# Side-chain swaps in a nanobody modelled against coenzyme PQQ synthesis protein D

Target, bacterial coenzyme PQQ synthesis protein D: MPIRKQGIFVQDIGRETLLYSARERVFHVLNATAKFIWELCDGEHSIEDIEQAVRDNFSMTREYDIAGDVQRTLKFFISKGLLEN

Starting nanobody (VHH): QVQLQESGGGLVQAGGSLRLSCAASGNISNIVAMGWYRQAPGKERELVAGIISSGRTVYADSVKGRFTISRDNAKNTVYLQMNSLKPEDTAVYYCAVQKYSDGLTGVSKEYWGQGTQVTVSS

The predicted pose of the binder on its target:
């Protein structure tokens, strides 16, 4: 179950969300869907739970590969050192 | 896929000013942020300033009030105005852009320039 690392600061800036990692000394920009996934990385949701939550909360008028997008987003968070192991 | 051209570095006395420029070209669709990072010898690279597509800015505490980031959207160029320079500002300054990936979730991917040296003498 994905868990956010401590020390990651979050700031909403209009339609975007800024994640700042003091350890990595970089910032990352997330859209609303990616922020929603980030908030679910609390150690209480499996990847499958996160996928279902995205399906439930983001009404789609276009076909998206939600499972693929969620997995890619989690891989991004892992690759940037934003999640606990 | 993104080409970044930095300019404006050089040698300057403490208290002086420099203006850095970074022009982005190539595949510039979906750029969500542009910014400047710096790396001094023996230290880790650190964020200096960033500007988001909405126009919102972010600054490191060490440069607030002295540095100003701005963007010319028509030229896809970001600028860093550096005033009241201190010897501690001596570093290689890197331009970076961040682009959203395709798909429903937008997370940023980073593209980096080659760096430009800024040296502040006392």
């Amino acid at each position: 179950m994905p868990i956010r690392k401590q020390g990651i600061f979050v700031q909403d800036i209009g339609r975007e969300t800024l994640l700042y990692s003091a350890r990595e000394r970089v910032f990352h920009v997330l859209n609303a869907t990616a922020k929603f996934i980030w908030e679910l990385c609390d150690g209480e949701h499996s990847i499958e739970d996160i996928e279902q939550a995205v399906r439930d909360n983001f009404s789609m008028t276009r076909e998206y590969d939600i499972a693929g997008d969620v997995q890619r987003t989690l891989k991004f968070f892992i690759s940037k050192g934003l999640l606990e192991n | 896929q993104v080409q970044l051209q930095e300019s404006g570095g050089g040698l300057v006395q403490a208290g002086g000013s420099l203006r850095l420029s970074c022009a982005a070209s190539g595949n510039i669709s979906n750029i969500v942020a542009m910014g400047w990072y710096r790396q001094a010898p023996g230290k880790e690279r650190e964020l200096v300033a960033g500007i988001i597509s909405s126009g919102r800015t972010v600054y490191a505490d060490s440069v607030k009030g002295r540095f100003t980031i701005s963007r010319d959207n028509a030229k896809n160029t970001v600028y860093l105005q550096m005033n009241s320079l201190k010897p501690e500002d001596t570093a290689v300054y890197y331009c970076a852009v961040q682009k959203y990936s395709d798909g429903l979730t937008g997370v940023s991917k980073e593209y980096w320039g080659q760096g430009t040296q800024v040296t502040v003498s006392s």

The site spans a run of target strand residues, R25 to L30, the adjoining N31, and a helical surface that includes T33, D69, T73, F76 and K80. The binder's CDR3 pairs its backbone with target V29 and N31 and reaches the helices, while CDR2 lies near target I13, E16 and F27. Numbering is sequential along each chain and follows no antibody scheme.

All structures and binding outcomes here are computed, and none is measured. Each trial makes one or more swaps in the current lead, the best binder design so far, and is compared with it.

## Trial 1: R56F

R56F, in CDR2, gives a better predicted binder. The arginine only grazes target Q11 and I13, whereas the phenylalanine rests against both. A flat, nonpolar ring probably covers this patch better than a flexible, charged chain. F56 is carried forward.

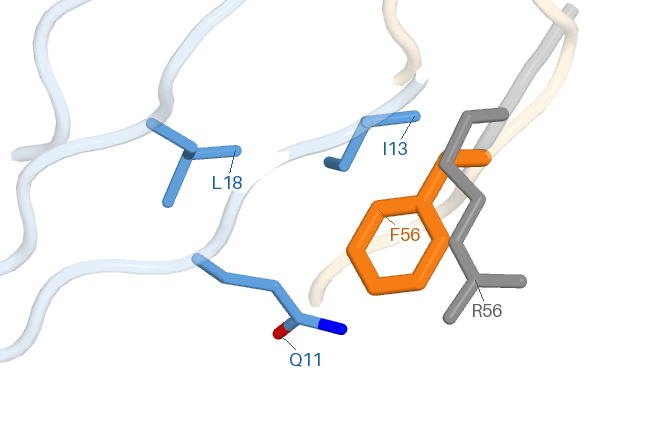
R56F beside target Q11, I13 and L18, with the old side chain gray, the new one orange and target residues blue. In every panel, a dashed line is a polar contact in that particular model; the description keeps to bonds found in a majority of the models.

## Trial 2: S54H

S54H, also in CDR2, leaves the prediction about level. Serine brushes target I13, and histidine extends this to R15 and E16 without engaging any of them firmly. The current lead keeps S54.

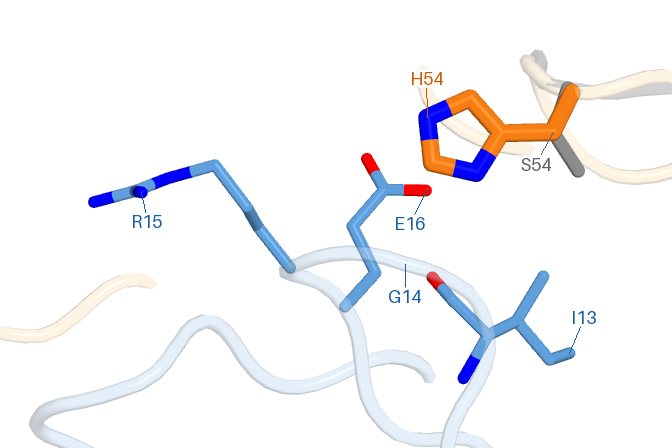
S54H near target I13, R15 and E16.

## Trial 3: L104F

The calculation is indifferent to L104F in CDR3. Both residues hydrogen-bond through their backbone to target N31 and D69 and contact T33 and Y64. The ring also reaches target V54, F58, T61 and I66, but the wider contact brings no predicted gain, and L104 stays.

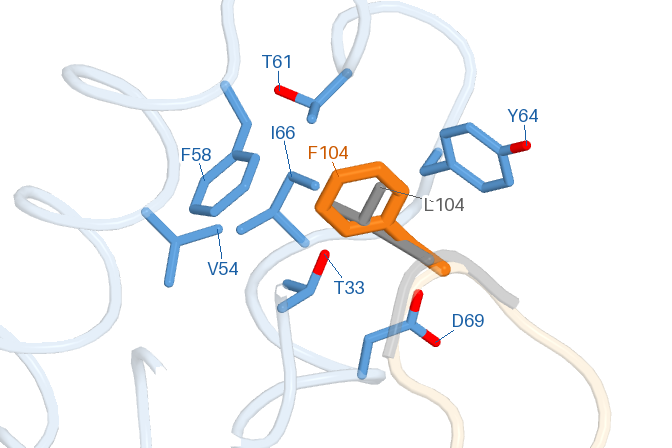
L104F among target T33, V54, F58, Y64 and I66.

## Trial 4: Q98N/Y100M

Q98N/Y100M, both in CDR3, is expected neither to help nor to hurt. The shorter amide at 98 keeps the hydrogen bond to the backbone of target F27. Methionine at 100 still covers target V29 and L30, but gives up tyrosine's contact with N31 and its bond to the L30 backbone. Neither swap is kept.

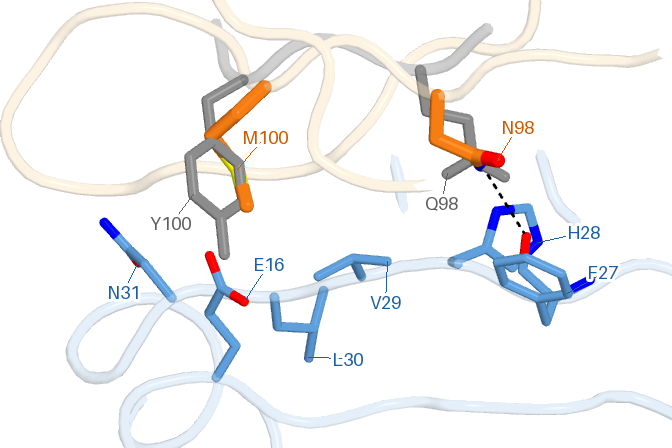
Q98N/Y100M along target F27, V29, L30 and N31.

## Trial 5: Q98L

Q98L is about equal to the current lead by the score. Leucine trades the hydrogen bond to the target F27 backbone for nonpolar contact with that residue, which suggests that the bond is replaceable. Q98 remains.

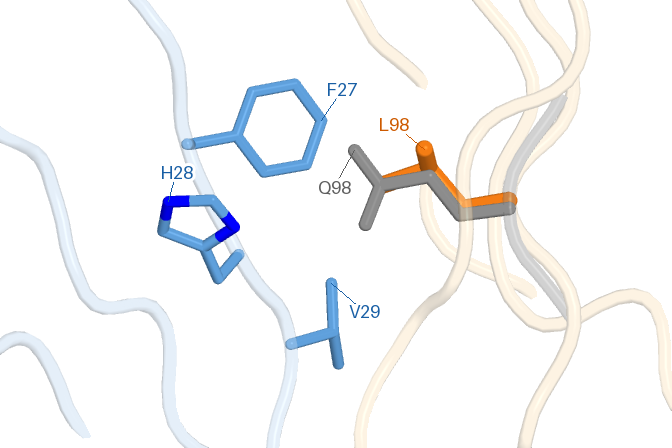
Q98L next to target F27, H28 and V29.

## Trial 6: L104Y

L104Y makes little difference to predicted binding. Tyrosine preserves the backbone bonds to target N31 and D69 and the contact with T33, and lies against F58 and M60 instead of Y64. As with phenylalanine, extra bulk seems tolerated but unrewarded, so L104 is retained.

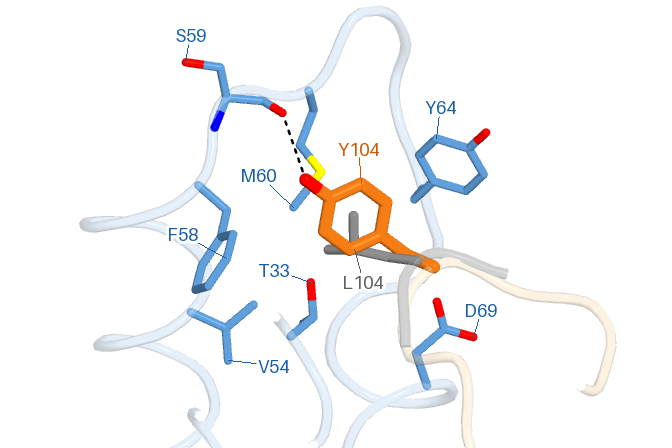
L104Y with target T33, F58, M60 and Y64.

## Trial 7: G103R/G106D

G103R/G106D, replacing two CDR3 glycines, is neutral in the calculation. G103 only skims target Y64 and D69, while arginine meets D69 and R72, bringing two positive charges close together. Aspartate at 106 keeps the backbone bonds to target N31 and adds side-chain contact there. The swaps may each be neutral or may cancel, and neither is adopted.

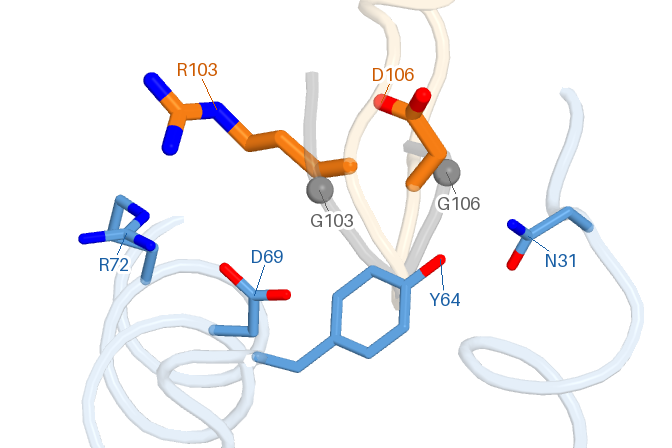
G103R/G106D near target N31, D69 and R72.

## Trial 8: Y100K

With Y100K, predicted binding is essentially unchanged. Lysine abandons tyrosine's contacts with target V29, L30 and N31 and makes only a glancing approach to E16. The aromatic ring therefore appears dispensable, although the current lead keeps it.

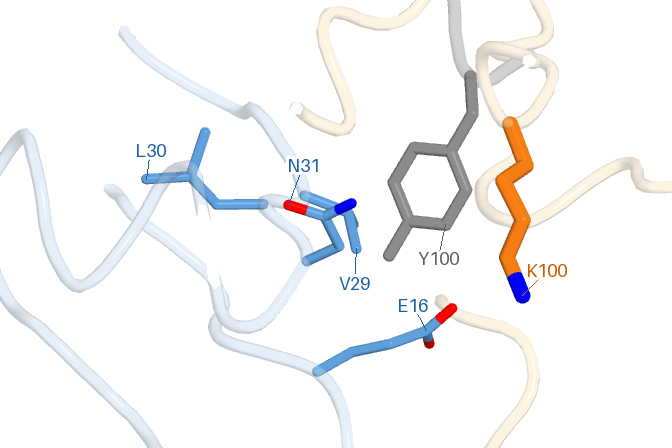
Y100K beside target E16, V29, L30 and N31.

## Trial 9: T105S/S108D

T105S/S108D, in CDR3, is favored by the calculation. Serine at 105 loses threonine's contact with target I37, keeps the hydrogen bond to T73 and adds one to the D69 backbone. Aspartate at 108 still bonds to the target V29 backbone, and now also hydrogen-bonds to H28 and nestles against H28 and F76.

A carboxylate is a good partner for histidine, but this trial cannot divide the credit. Both swaps enter the current lead.

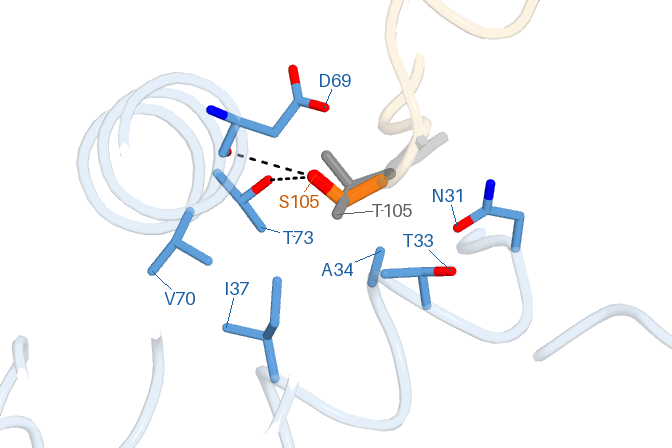
The T105S swap among target T33, A34, I37, D69 and T73.

## Trial 10: G50P/Y100L

G50P/Y100L, in CDR2 and CDR3, gives a poorer predicted binder. Proline presses against target F27, which glycine scarcely reaches. Leucine at 100 contacts target E16, V29 and L30, but lacks the contact with N31 and the hydrogen bond that tyrosine makes to E16 in the current lead.

Binder S53, V58 and Y59 also lose interactions, with target E16, F27 and Y20 respectively. Proline may distort the CDR2 backbone, though its effect is not isolated. The pair is dropped.

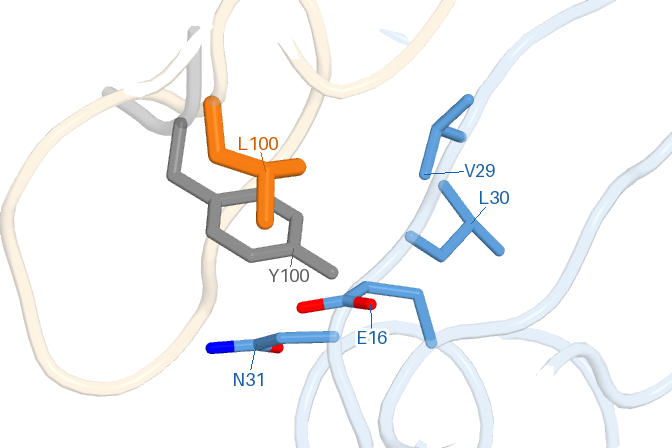
The Y100L swap with target E16, V29, L30 and N31.

## Trial 11: G106R

G106R is superior by the score. The backbone bonds to target N31 persist, and the arginine side chain now lies against that residue. Aspartate made a similar contact in a neutral pair, so this contact may not be the whole explanation. Binder V107 also gains contact with target L30. R106 is carried forward.

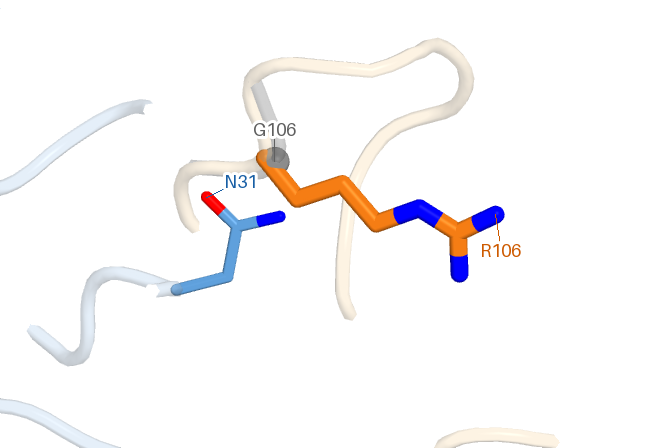
G106R against target N31.

## Trial 12: G50N/D108R

G50N/D108R is strongly disfavored by the calculation. The complex cannot be modelled reliably, so the new contacts are unknown. Asparagine adds polar bulk near target F27, and arginine puts a long, positive side chain where aspartate bonded to target H28. Either could be responsible, and both are discarded.

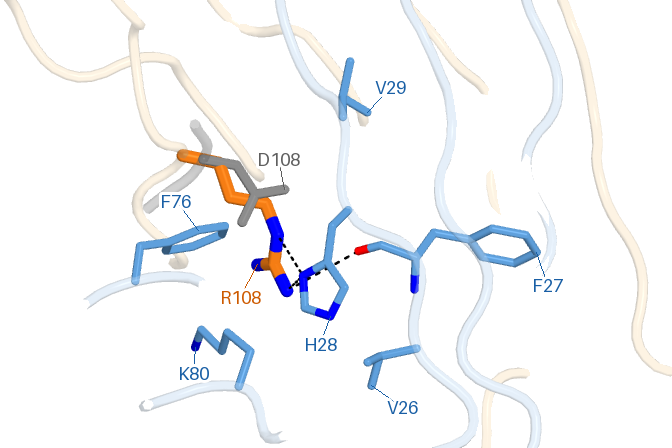
The D108R swap near target H28, V29, F76 and K80.

## Trial 13: I52V/Y100L

I52V/Y100L, in CDR2 and CDR3, is expected to help. The smaller valine stays against target I13 and F27 and exchanges V29 for L18, remaining in a nonpolar cluster. Leucine at 100 contacts target E16 and V29, leaving behind tyrosine's L30 and N31.

Neither swap is isolated, but Y100L is evidently compatible with a predicted gain, which points suspicion at G50P in trial 10. Both swaps join the current lead.

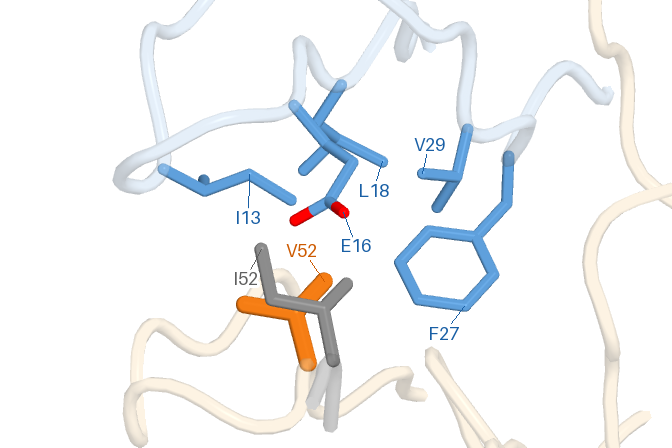
The I52V swap among target I13, L18, F27 and V29.

## Trial 14: R106G

Returning to glycine with R106G is expected to hurt. The backbone bonds to target N31 survive, but the side-chain contact goes. Nearby, binder S105 loses its bond to target T73, and binder L104 loses touch with target F58. This agrees with trial 11 and suggests that arginine helps to seat the loop. R106 stays.

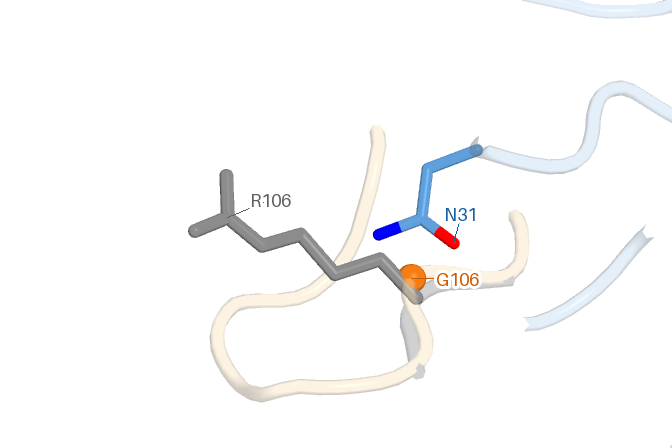
R106G beside target N31.

## Trial 15: F56M/G103Y

F56M/G103Y gives a much poorer predicted binder. Methionine contacts target Q11 and L18, as phenylalanine does in the current lead. Tyrosine at 103 leans on target R72, while binder L104 leaves target F58 and binder S105 loses its bond to target T73. The ring may displace CDR3, but the loss of F56 could also matter. Neither swap is kept.

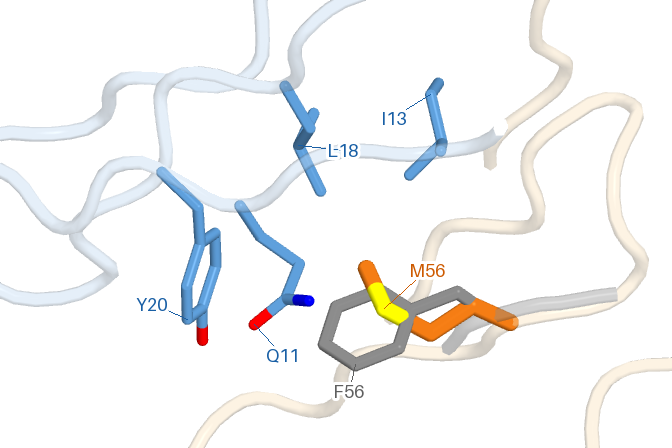
The F56M swap near target Q11, I13, L18 and Y20.

## Trial 16: V32E/D108L

V32E/D108L, in CDR1 and CDR3, is far inferior by the score. No trustworthy binding geometry emerges. Glutamate introduces a charge where valine lay against the nonpolar target V29, and leucine removes the carboxylate that bonded to target H28. Both are plausible liabilities, and the current lead stands.

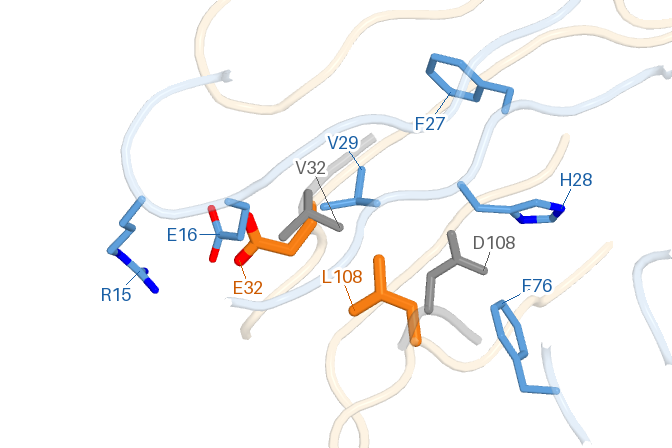
V32E/D108L around target H28, V29 and F76.

## Trial 17: S105N

The calculation heavily disfavors S105N. Serine touches target T33 and hydrogen-bonds to T73. Asparagine lies against target I37, D69 and T73 and bonds to the D69 backbone, but loses the T73 hydrogen bond, and neighboring binder L104 parts from target F58. Since threonine also makes the T73 bond, this spot probably needs a compact hydroxyl side chain. S105 remains.

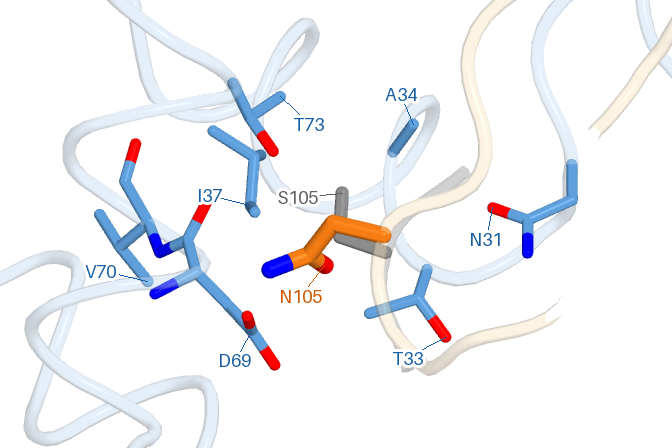
S105N among target T33, I37, D69 and T73.

## Trial 18: D108L

D108L alone is expected to hurt severely. Leucine still touches target F76, but the hydrogen bonds to H28 and V29 disappear, and binder L100 pulls away from target E16 and V29. Nonpolar contact apparently cannot replace the bonding that serine or aspartate provides here. This swap could account for the outcome of trial 16, leaving the effect of V32E unknown. D108 is retained.

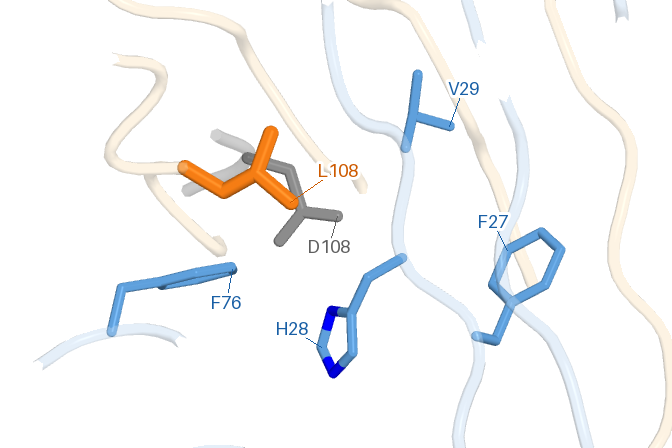
D108L next to target H28, V29 and F76.

## Trial 19: F56Y/G103H

F56Y/G103H is a far poorer predicted binder. Tyrosine keeps the contacts with target Q11 and L18, and histidine at 103 gains a hydrogen bond to target R72. As in trial 15, however, binder L104 leaves target F58 and binder S105 loses its bond to target T73.

The recurrence suggests that a ring at 103 unsettles the loop, since flexible arginine was tolerated in an earlier pair. Both trials also replace F56, so the cause remains open. Neither swap is adopted.

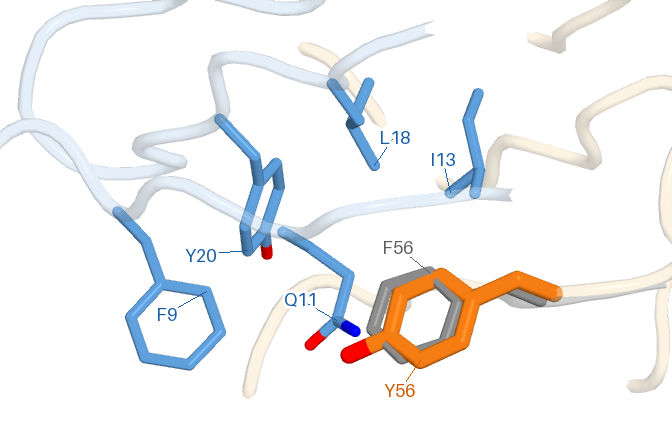
The F56Y swap with target Q11, I13, L18 and Y20.

## The resulting design

The best design overall comes from trial 13 and carries I52V/R56F/Y100L/T105S/G106R/S108D. It is a much better predicted binder than the starting nanobody, and its interface is modelled with confidence.

Final sequence: QVQLQESGGGLVQAGGSLRLSCAASGNISNIVAMGWYRQAPGKERELVAGIVSSGFTVYADSVKGRFTISRDNAKNTVYLQMNSLKPEDTAVYYCAVQKLSDGLSRVDKEYWGQGTQVTVSS

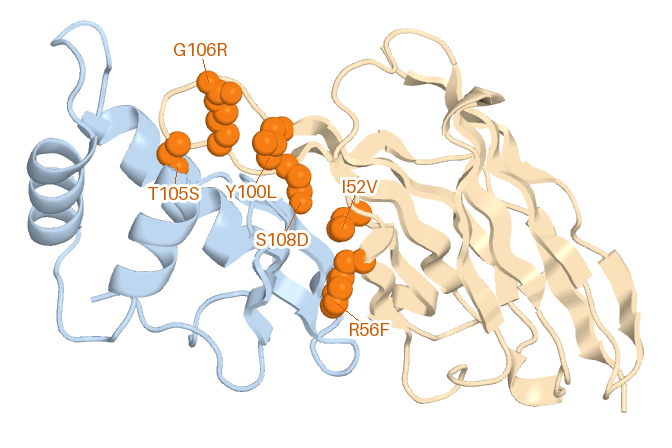
The whole final complex, with the target pale blue, the binder pale orange and side chains that differ from the start as orange spheres.

## What this target wants from a binder

The predictions favor a CDR3 that bonds backbone to backbone with target V29 and N31 and is held by short polar side chains. Binder position 105 suits serine or threonine, whose hydroxyl reaches target T73. Position 108 suits aspartate, which engages target H28 and the V29 backbone. At 106, arginine is preferred to glycine.

Around these anchors, the models favor nonpolar cover: binder F56 against target Q11 and L18, binder V52 against target I13, L18 and F27, and binder V107 against target L30 and F76. Binder L104 meets target T33, F58 and Y64, where larger rings add no predicted benefit. Binder positions 54, 98 and 100 appear permissive. The modelled salt bridges from binder E44 to target R25 and from binder E110 to target K80 are untested by swaps.

The clearest things to avoid are asparagine at binder position 105 and leucine at 108. The predictions also caution against rings at 103, replacing F56 or G50, arginine at 108 and glutamate at 32, although each of these is seen only alongside another swap.